# Mutating a nanobody against a LAMTOR5 homolog

The target is the ragulator complex protein LAMTOR5 homolog from Homosclerophorida.

Target sequence: MEKELERQLDETMSQSGVVGLVCADSKGLCLGARGNGTAYAAAHITTLANKGRELAPYGSDPVIILESPGCNVLIKQQGGITLAVNKIP

Starting nanobody, numbered sequentially along the chain: QVQLQESGGGLVQAGGSLRLSCAASGTISSLDVSGWYRQAPGKQREWVAGIIAARHTSYADFVKGRFTISRDNAKNTVFLQMNSLKPEDTAVYYCNRENLLNINEEGPWGKGTQVTVSS

This is the structural model for those sequences.
């Protein structure tokens, strides 16, 4: 029954440079994880997105990009759902 | 590309119910989140409910079980069933759809539908 989200996460893993992902609900519970993404990170990415929104002017929902040599983490939250994608630059 | 149209708002007495609809046109991307937001005069827009895929739902704390978000993928429509309405729920309600993989553009918003709850 919940194959739609699982399929979408698998399709995302097929995109160039994607090596991992984590998707979380508004409570920080993991909805799915793939590759080098781990379920325990679900609460962390949710917290980061919430804090990022507090910093953004006019209450907007910013995209958070963590840049490291060899790997970037892109974090986006909308509608109470947070996705983090680990990408090779 | 995607256009959103809300409907179902109106005037209702406290304790009453309304069902909002948000019809989308155009192509829907993978990992799209549909959401309902509201904005009362003089206040910032606040998130109400969200849904990803058919069944993963999230709600703001103030909802307290009174609202239910649902999605009909065949009709490309998202609904918000609002029960036990209170005067503080009075606001313009907006739907939004956002591709979580698209970091370069904001997703579309509807034009809003007024919900007025009288005491």
């Amino acid at each position: 029954m919940e194959k739609e989200l699982e399929r979408q996460l698998d399709e995302t893993m097929s995109q160039s440079g994607v090596v991992g992902l984590v998707c979380a609900d508004s409570k920080g519970l993991c909805l799915g994880a793939r590759g080098n993404g781990t379920a325990y990170a679900a609460a962390h990415i949710t917290t980061l997105a919430n804090k990022g929104r507090e910093l953004a002017p006019y209450g907007s929902d910013p995209v958070i990009i963590l840049e490291s040599p060899g790997c970037n983490v892109l974090i986006k939250q909308q509608g109470g759902i947070t996705l983090a994608v680990n990408k090779i630059p | 590309q995607v256009q959103l149209q809300e409907s179902g708002g109106g005037l209702v007495q406290a304790g009453g119910s309304l069902r909002l609809s948000c019809a989308a046109s155009g192509t829907i991307s993978s990992l799209d989140v549909s959401g309902w937001y509201r904005q009362a005069p003089g206040k910032q827009r606040e998130w109400v409910a969200g849904i990803i895929a058919a069944r993963h739902t999230s709600y703001a704390d103030f909802v307290k079980g009174r609202f239910t978000i649902s999605r009909d993928n065949a009709k490309n429509t998202v609904f918000l069933q609002m029960n036990s309405l209170k005067p503080e729920d009075t606001a313009v309600y907006y739907c939004n759809r956002e591709n979580l993989l698209n970091i370069n553009e904001e997703g579309p918003w509807g034009k809003g539908t007024q919900v007025t709850v009288s005491s």

All structures here are computed, so every effect on binding is a prediction rather than a measurement.

## L101F

The starting nanobody is our first working design. Its L101, in CDR3, rests against target T12 and L83. Predicted binding by the L101F mutant trails far behind that of the working design. No reliable bound arrangement emerges, perhaps because a rigid ring fits poorly where leucine sits.

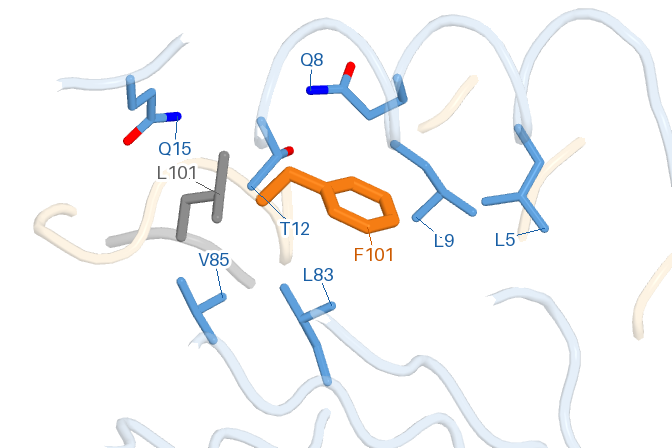
L101F near target T12 and L83, with the old side chain gray, the new one orange and target residues blue. Only one of the repeated predictions is pictured each time, with dashes for its possible hydrogen bonds; the text counts only contacts that most of the models share.

## V33S+L101Y+I103M

In CDR1, V33 lies against target G79 and I81. In CDR3, L101 meets target T12 and L83, while I103 meets V63 and L74. For V33S+L101Y+I103M, computed binding is much lower. The complex is too uncertain to read. A ring at 101 is again a suspect, though either other mutation could contribute.

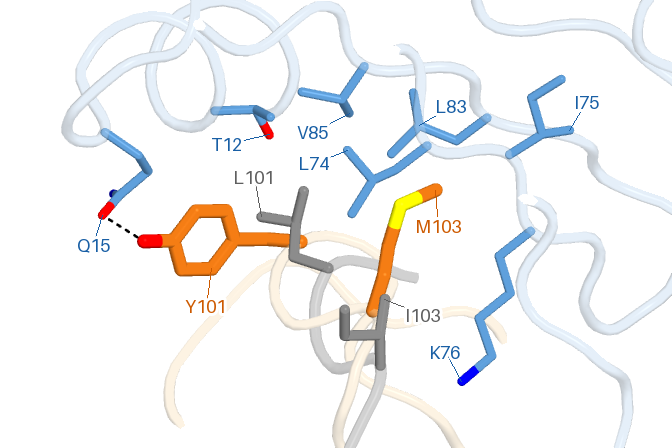
I103M and L101Y with target T12, L74 and L83.

## A54G+S58N+I103L

In CDR2, the A54 backbone hydrogen-bonds to target E4, and S58 to the backbone and side chain of target S26. I103 covers target V63 and L74. Seemingly, this mutant's predicted affinity is far below the working design's.

L103 keeps the same partners, but G54 loses steady contact and N58 loses the bond to the S26 backbone. A loosened CDR2 is a plausible cause.

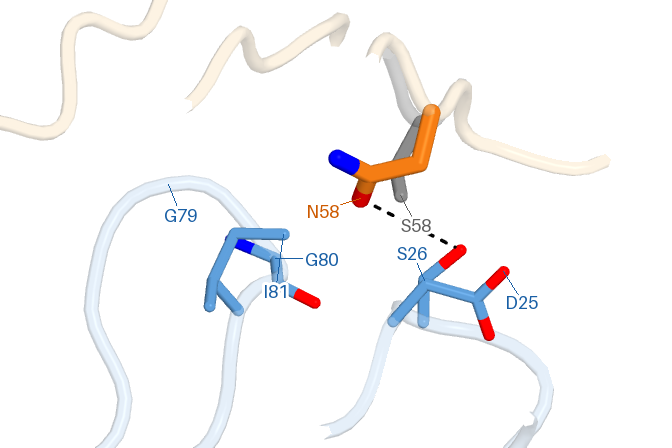
S58N with target D25, S26 and G80.

## H56K

H56, in CDR2, leans on target L5 and L31. The modelled interaction between the target and the H56K mutant benefits, and this becomes the working design.

K56 touches the same leucines, so its own contacts do not explain the gain. Elsewhere, binder S30 reaches target Q8, binder S58 hydrogen-bonds to the target G80 backbone, and binder D61 forms a salt bridge with target K27. The nanobody may be settling into a closer fit.

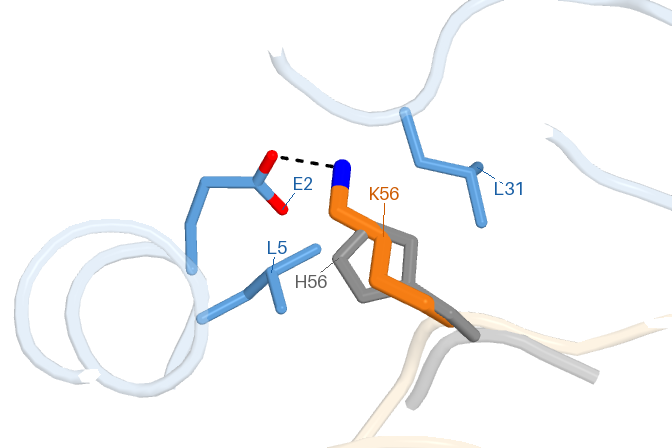
H56K with target E2, L5 and L31.

## N96W

N96, in CDR3, hydrogen-bonds to target Q78. As long as N96W is included, the binder is expected to fall far short of the working design. Its position on the target becomes uncertain. Tryptophan probably cannot reproduce the short polar contact and may crowd the site.

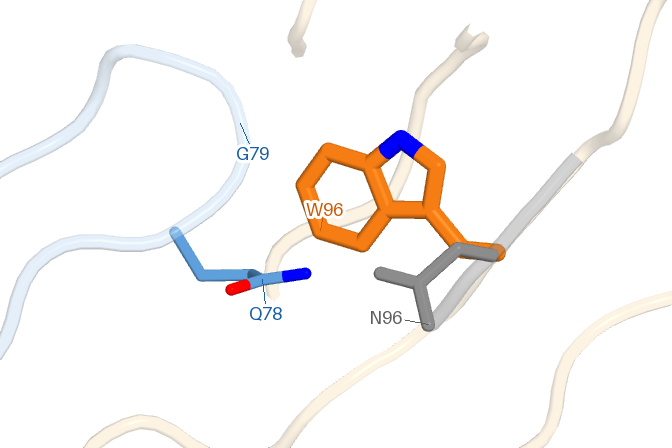
N96W with target Q78 and G79.

## S30Y+V33I+L100D

In CDR1, S30 touches target Q8, and V33 target G79 and I81. L100, in CDR3, lies against target K76 and L83. Predicted binding by this mutant falls far behind the working design's, with no dependable complex. Aspartate could pair with K76 in principle, but a charge beside hydrophobic L83 may be costly, as may the added bulk in CDR1.

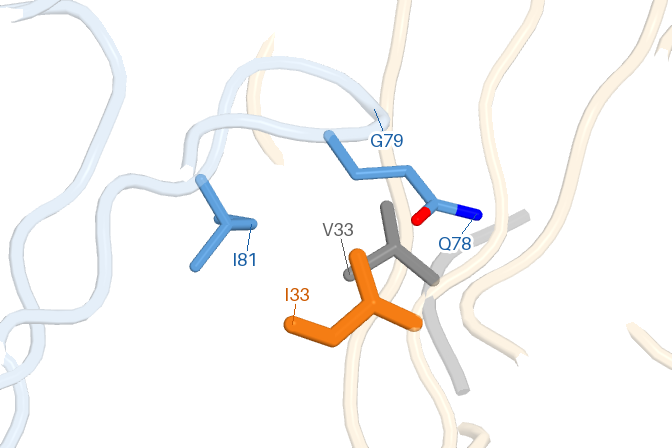
V33I with target Q78, G79 and I81.

## S30L+K56E+L100I

Binder S30 contacts target Q8, K56 target L5 and L31, and L100 target K76 and L83. For S30L+K56E+L100I, modelled binding is much lower. No clear binding mode remains. Glutamate at 56 might repel nearby target E2, but its effect cannot be separated from the others.

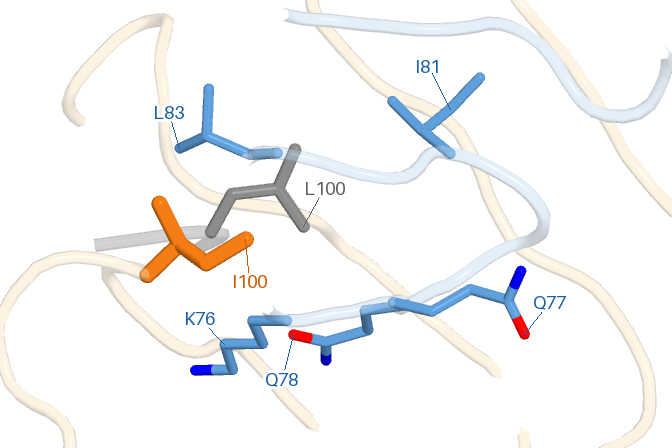
L100I with target K76, Q78 and L83.

## V33E+G50D+E105N

V33 sits against target G79 and I81, while G50 in CDR2 grazes G79 and E105 in CDR3 grazes target K76. This mutant's computed affinity appears far lower than the working design's. It finds no convincing placement, possibly because acids at 33 and 50 would be partly buried close together.

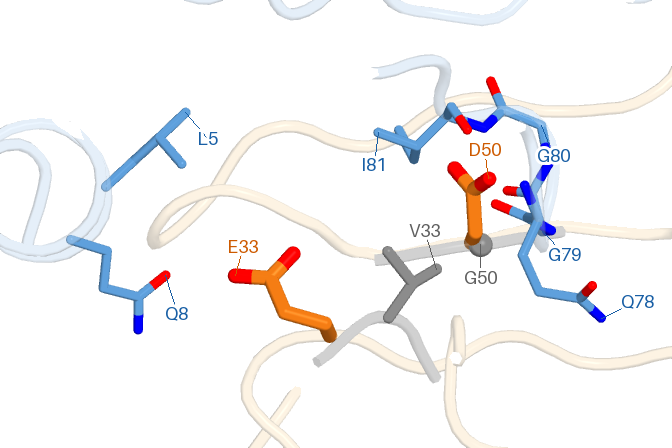
V33E and G50D, overlaid on the earlier design's pose, with target G79 and I81.

## G50E

Binder G50 has only a glancing contact with target G79. The predicted interaction between the target and the G50E mutant suffers badly, leaving no trustworthy contacts to inspect. A residue that hardly touches the target can still matter: glycine may leave room for the G79 loop that a side chain would fill.

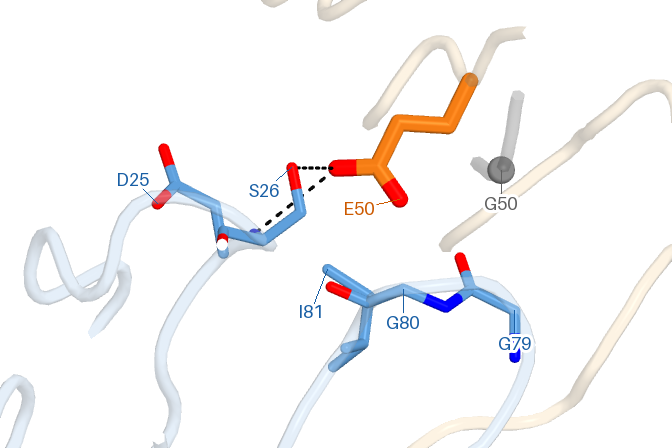
G50E with target G79, G80 and I81.

## V33W+A54K+E105W

V33 rests on target G79 and I81, whereas A54 only brushes target M1 and E4, and E105 target K76. With these mutations included, the binder is expected to underperform the working design by a wide margin. The bound geometry is unresolved. Every replacement is larger, so crowding is plausible, particularly at 33.

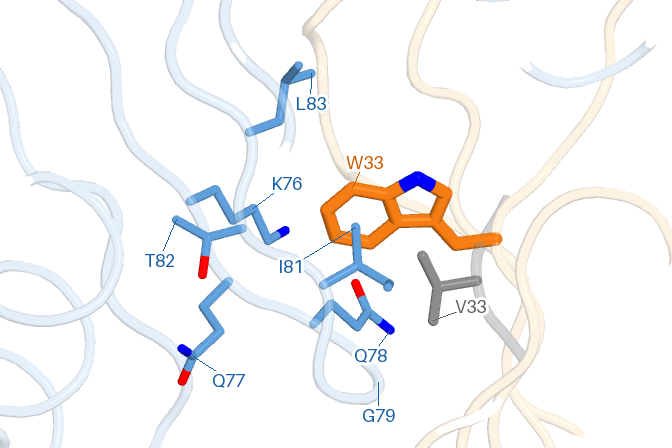
V33W with target Q78, G79 and I81.

## I52W+A54V+N96T

I52, in CDR2, nestles against target L5 and I81. A54 skims target M1 and E4, and N96 hydrogen-bonds to target Q78. Computed binding by this mutant lags far behind the working design's, and no credible complex forms. Tryptophan may overfill the hydrophobic patch, or threonine may fail to reach Q78.

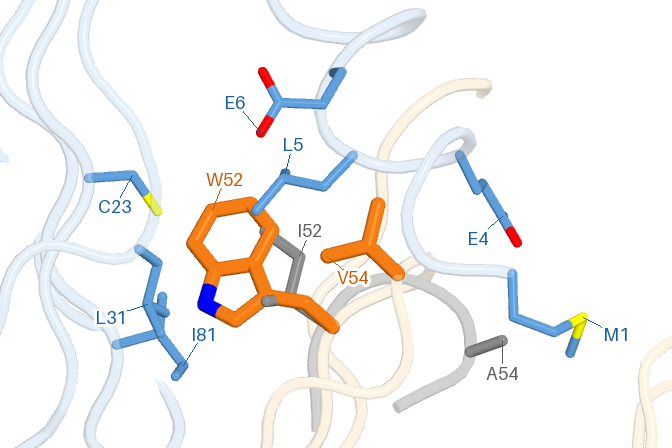
I52W and A54V, overlaid on the earlier design's pose, with target E4, L5 and I81.

## G50N+S58P+N96D

G50 just reaches target G79, S58 hydrogen-bonds to target S26 and G80, and N96 to target Q78. For G50N+S58P+N96D, predicted binding is much lower. Without a reliable structure, several causes remain possible: asparagine takes up space at 50, proline lacks serine's hydrogen-bond donors, and aspartate adds a charge at 96.

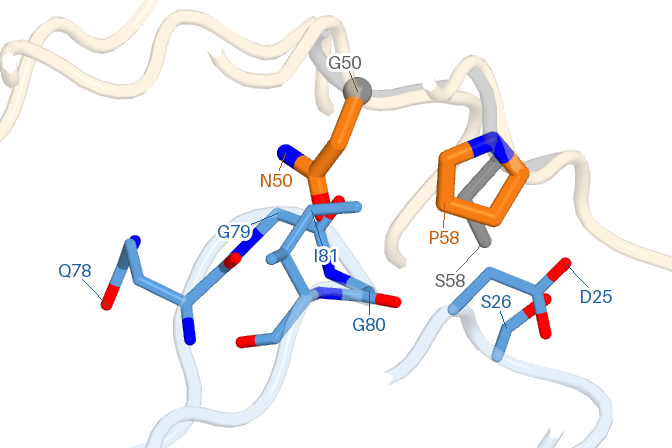
S58P and G50N, overlaid on the earlier design's pose, with target S26, G79 and G80.

## K56S+N102Q+E106N

K56 lies along target L5 and L31. In CDR3, the N102 backbone hydrogen-bonds to target K76, while E106 has no lasting contact. Seemingly, this mutant's predicted affinity is higher than the working design's, and all three mutations carry forward.

S56 still touches target L31 and now hydrogen-bonds to target E2 through both backbone and side chain. Binder A54 gains a backbone bond to E2 and contact with target E4, and binder S58 meets target D25. Q102 keeps the backbone bond and N106 stays free. This suggests that serine lets CDR2 approach E2, although no mutant isolates K56S.

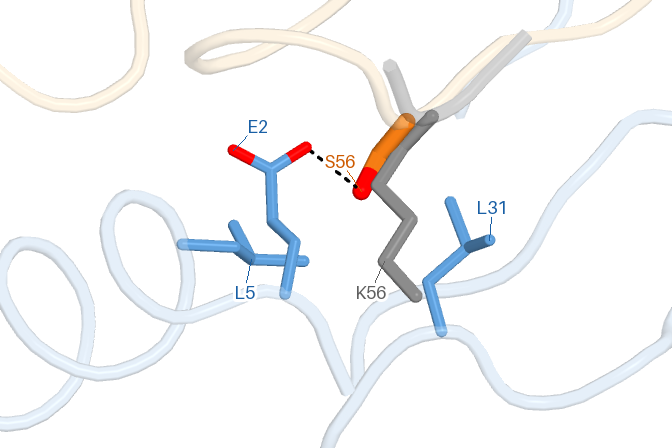
K56S with target E2, L5 and L31.

## I52V+Y59F+L100W

I52 contacts target L5 and I81, the backbone of Y59 in CDR2 bonds to target S26, and L100 contacts target K76, Q77 and L83. The modelled interaction between the target and this mutant suffers greatly.

V52 no longer reaches L5, F59 loses the S26 bond, and W100 gives up Q77. CDR1 contacts also shift, with binder S30 losing target Q8 and E11. The damage may be spread across several loops.

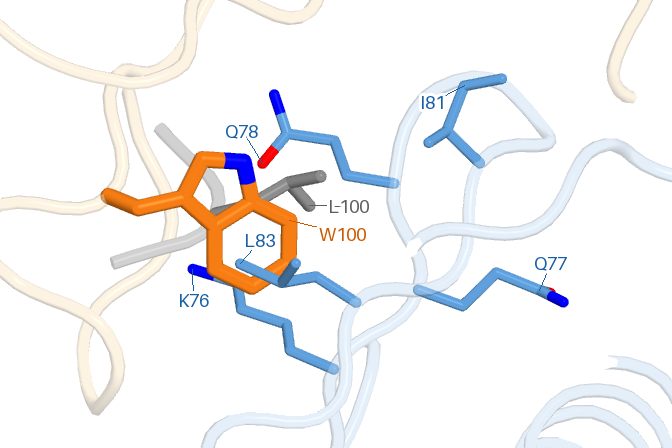
L100W with target K76, Q77 and L83.

## I52L+S56N+S58N

I52 meets target L5 and I81, S56 bonds to target E2 and touches target L31, and S58 bonds to target S26 and G80. As long as these mutations are included, the binder is predicted to do far worse than the working design.

L52 keeps its partners. N56 still bonds to E2 but loses its backbone bond and the L31 contact, while N58 loses G80. Asparagine may be too large for these serine sites.

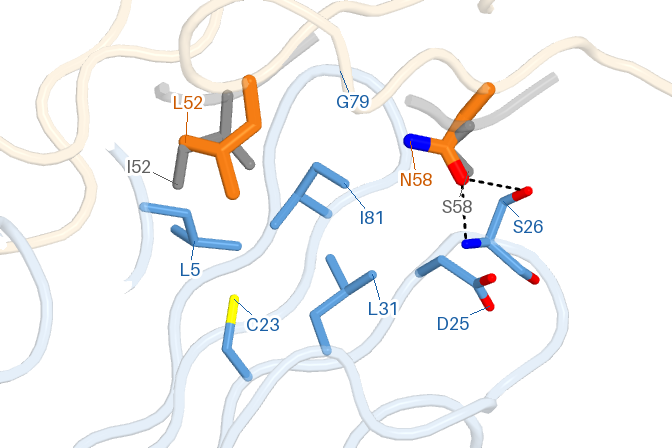
S58N and I52L with target L5, D25, S26 and I81.

## A54G

Binder A54 touches target E4 and bonds through its backbone to target E2. Predicted binding by the A54G mutant resembles that of the working design, which keeps alanine. G54 loses the E4 contact but retains the E2 bond, so the methyl group seems to add little here.

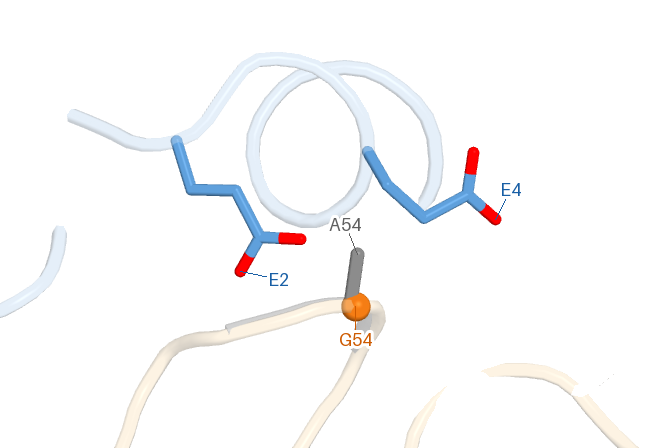
A54G with target E2 and E4.

## S56R

Binder S56 hydrogen-bonds to target E2 and rests against target L31. For S56R, computed binding is much lower.

R56 touches both residues but loses the hydrogen bonds and forms no salt bridge. Binder A54 and S58 also lose contact with target E4 and D25, respectively. Although lysine earlier improved on histidine, local fit appears to matter more at 56 than positive charge.

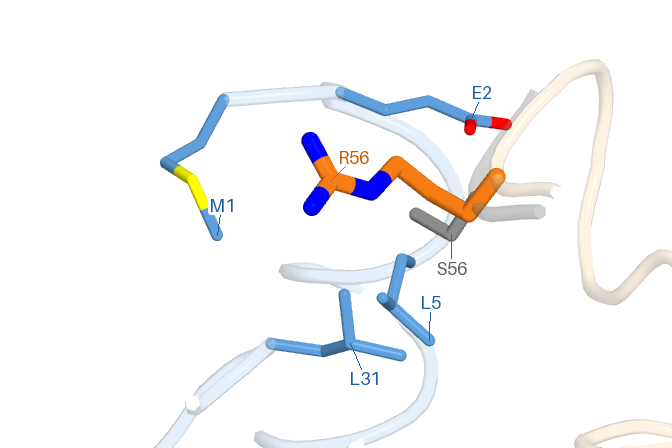
S56R with target E2, L5 and L31.

## G50I+A53V+L100Y

G50 lightly contacts target G79 and I81, A53 in CDR2 sits against target E4 and L5, and L100 against target K76, Q77 and L83. This mutant's predicted affinity appears far below the working design's, and its placement is uncertain. Each mutation adds bulk. Crowding at 50 would agree with G50E, but the others may contribute.

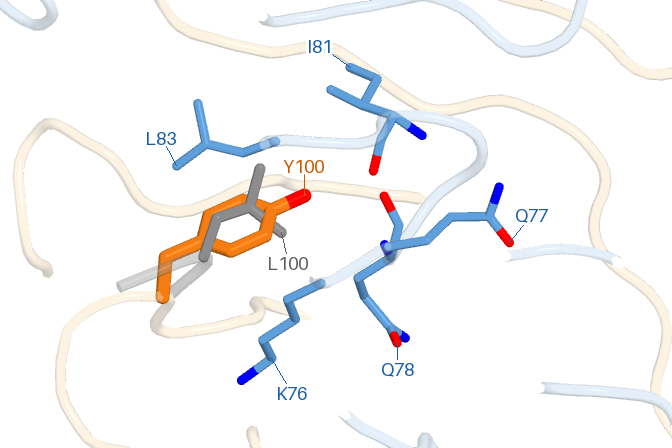
L100Y, overlaid on the earlier design's pose, with target K76, Q77 and L83.

## The resulting design: H56S+N102Q+E106N

The best design overall comes from H56K followed by K56S+N102Q+E106N. It is predicted to bind far better than the starting nanobody, with a confidently modelled interface.

Final sequence: QVQLQESGGGLVQAGGSLRLSCAASGTISSLDVSGWYRQAPGKQREWVAGIIAARSTSYADFVKGRFTISRDNAKNTVFLQMNSLKPEDTAVYYCNRENLLQINENGPWGKGTQVTVSS

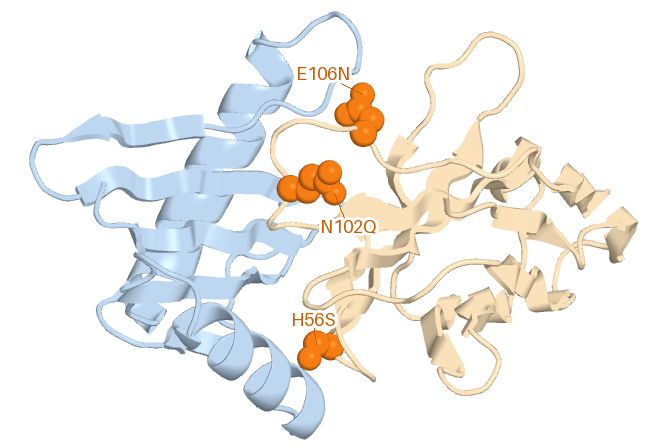
The whole final complex, with the target pale blue, the binder pale orange and side chains that differ from the start as orange spheres.

## What this target wants from a binder

The predictions favor small polar side chains on CDR2: S56 bonding to target E2, supported by the backbones of binder 54 and 55, and S58 bonding to target S26 and G80. Position 54 accepts alanine or glycine.

They also favor moderately sized aliphatic residues for packing. Binder V33 and I52 cover target I81, binder L31 and L101 meet the helix at target T12, L100 meets target L83, and I103 covers target V63 and L74. Of these, only L101 is mutated alone, so the other preferences are less certain.

Polar contacts complete the modelled interface. Binder Y37 and N96 hydrogen-bond to target Q78, binder E98 and the CDR3 backbone hold target K76, and binder D61 pairs with target K27.

The single mutants argue most directly against phenylalanine at 101, tryptophan at 96, glutamate at 50 and arginine at 56. More broadly, the predictions favor keeping glycine at 50 and avoiding added bulk where a small residue already fits.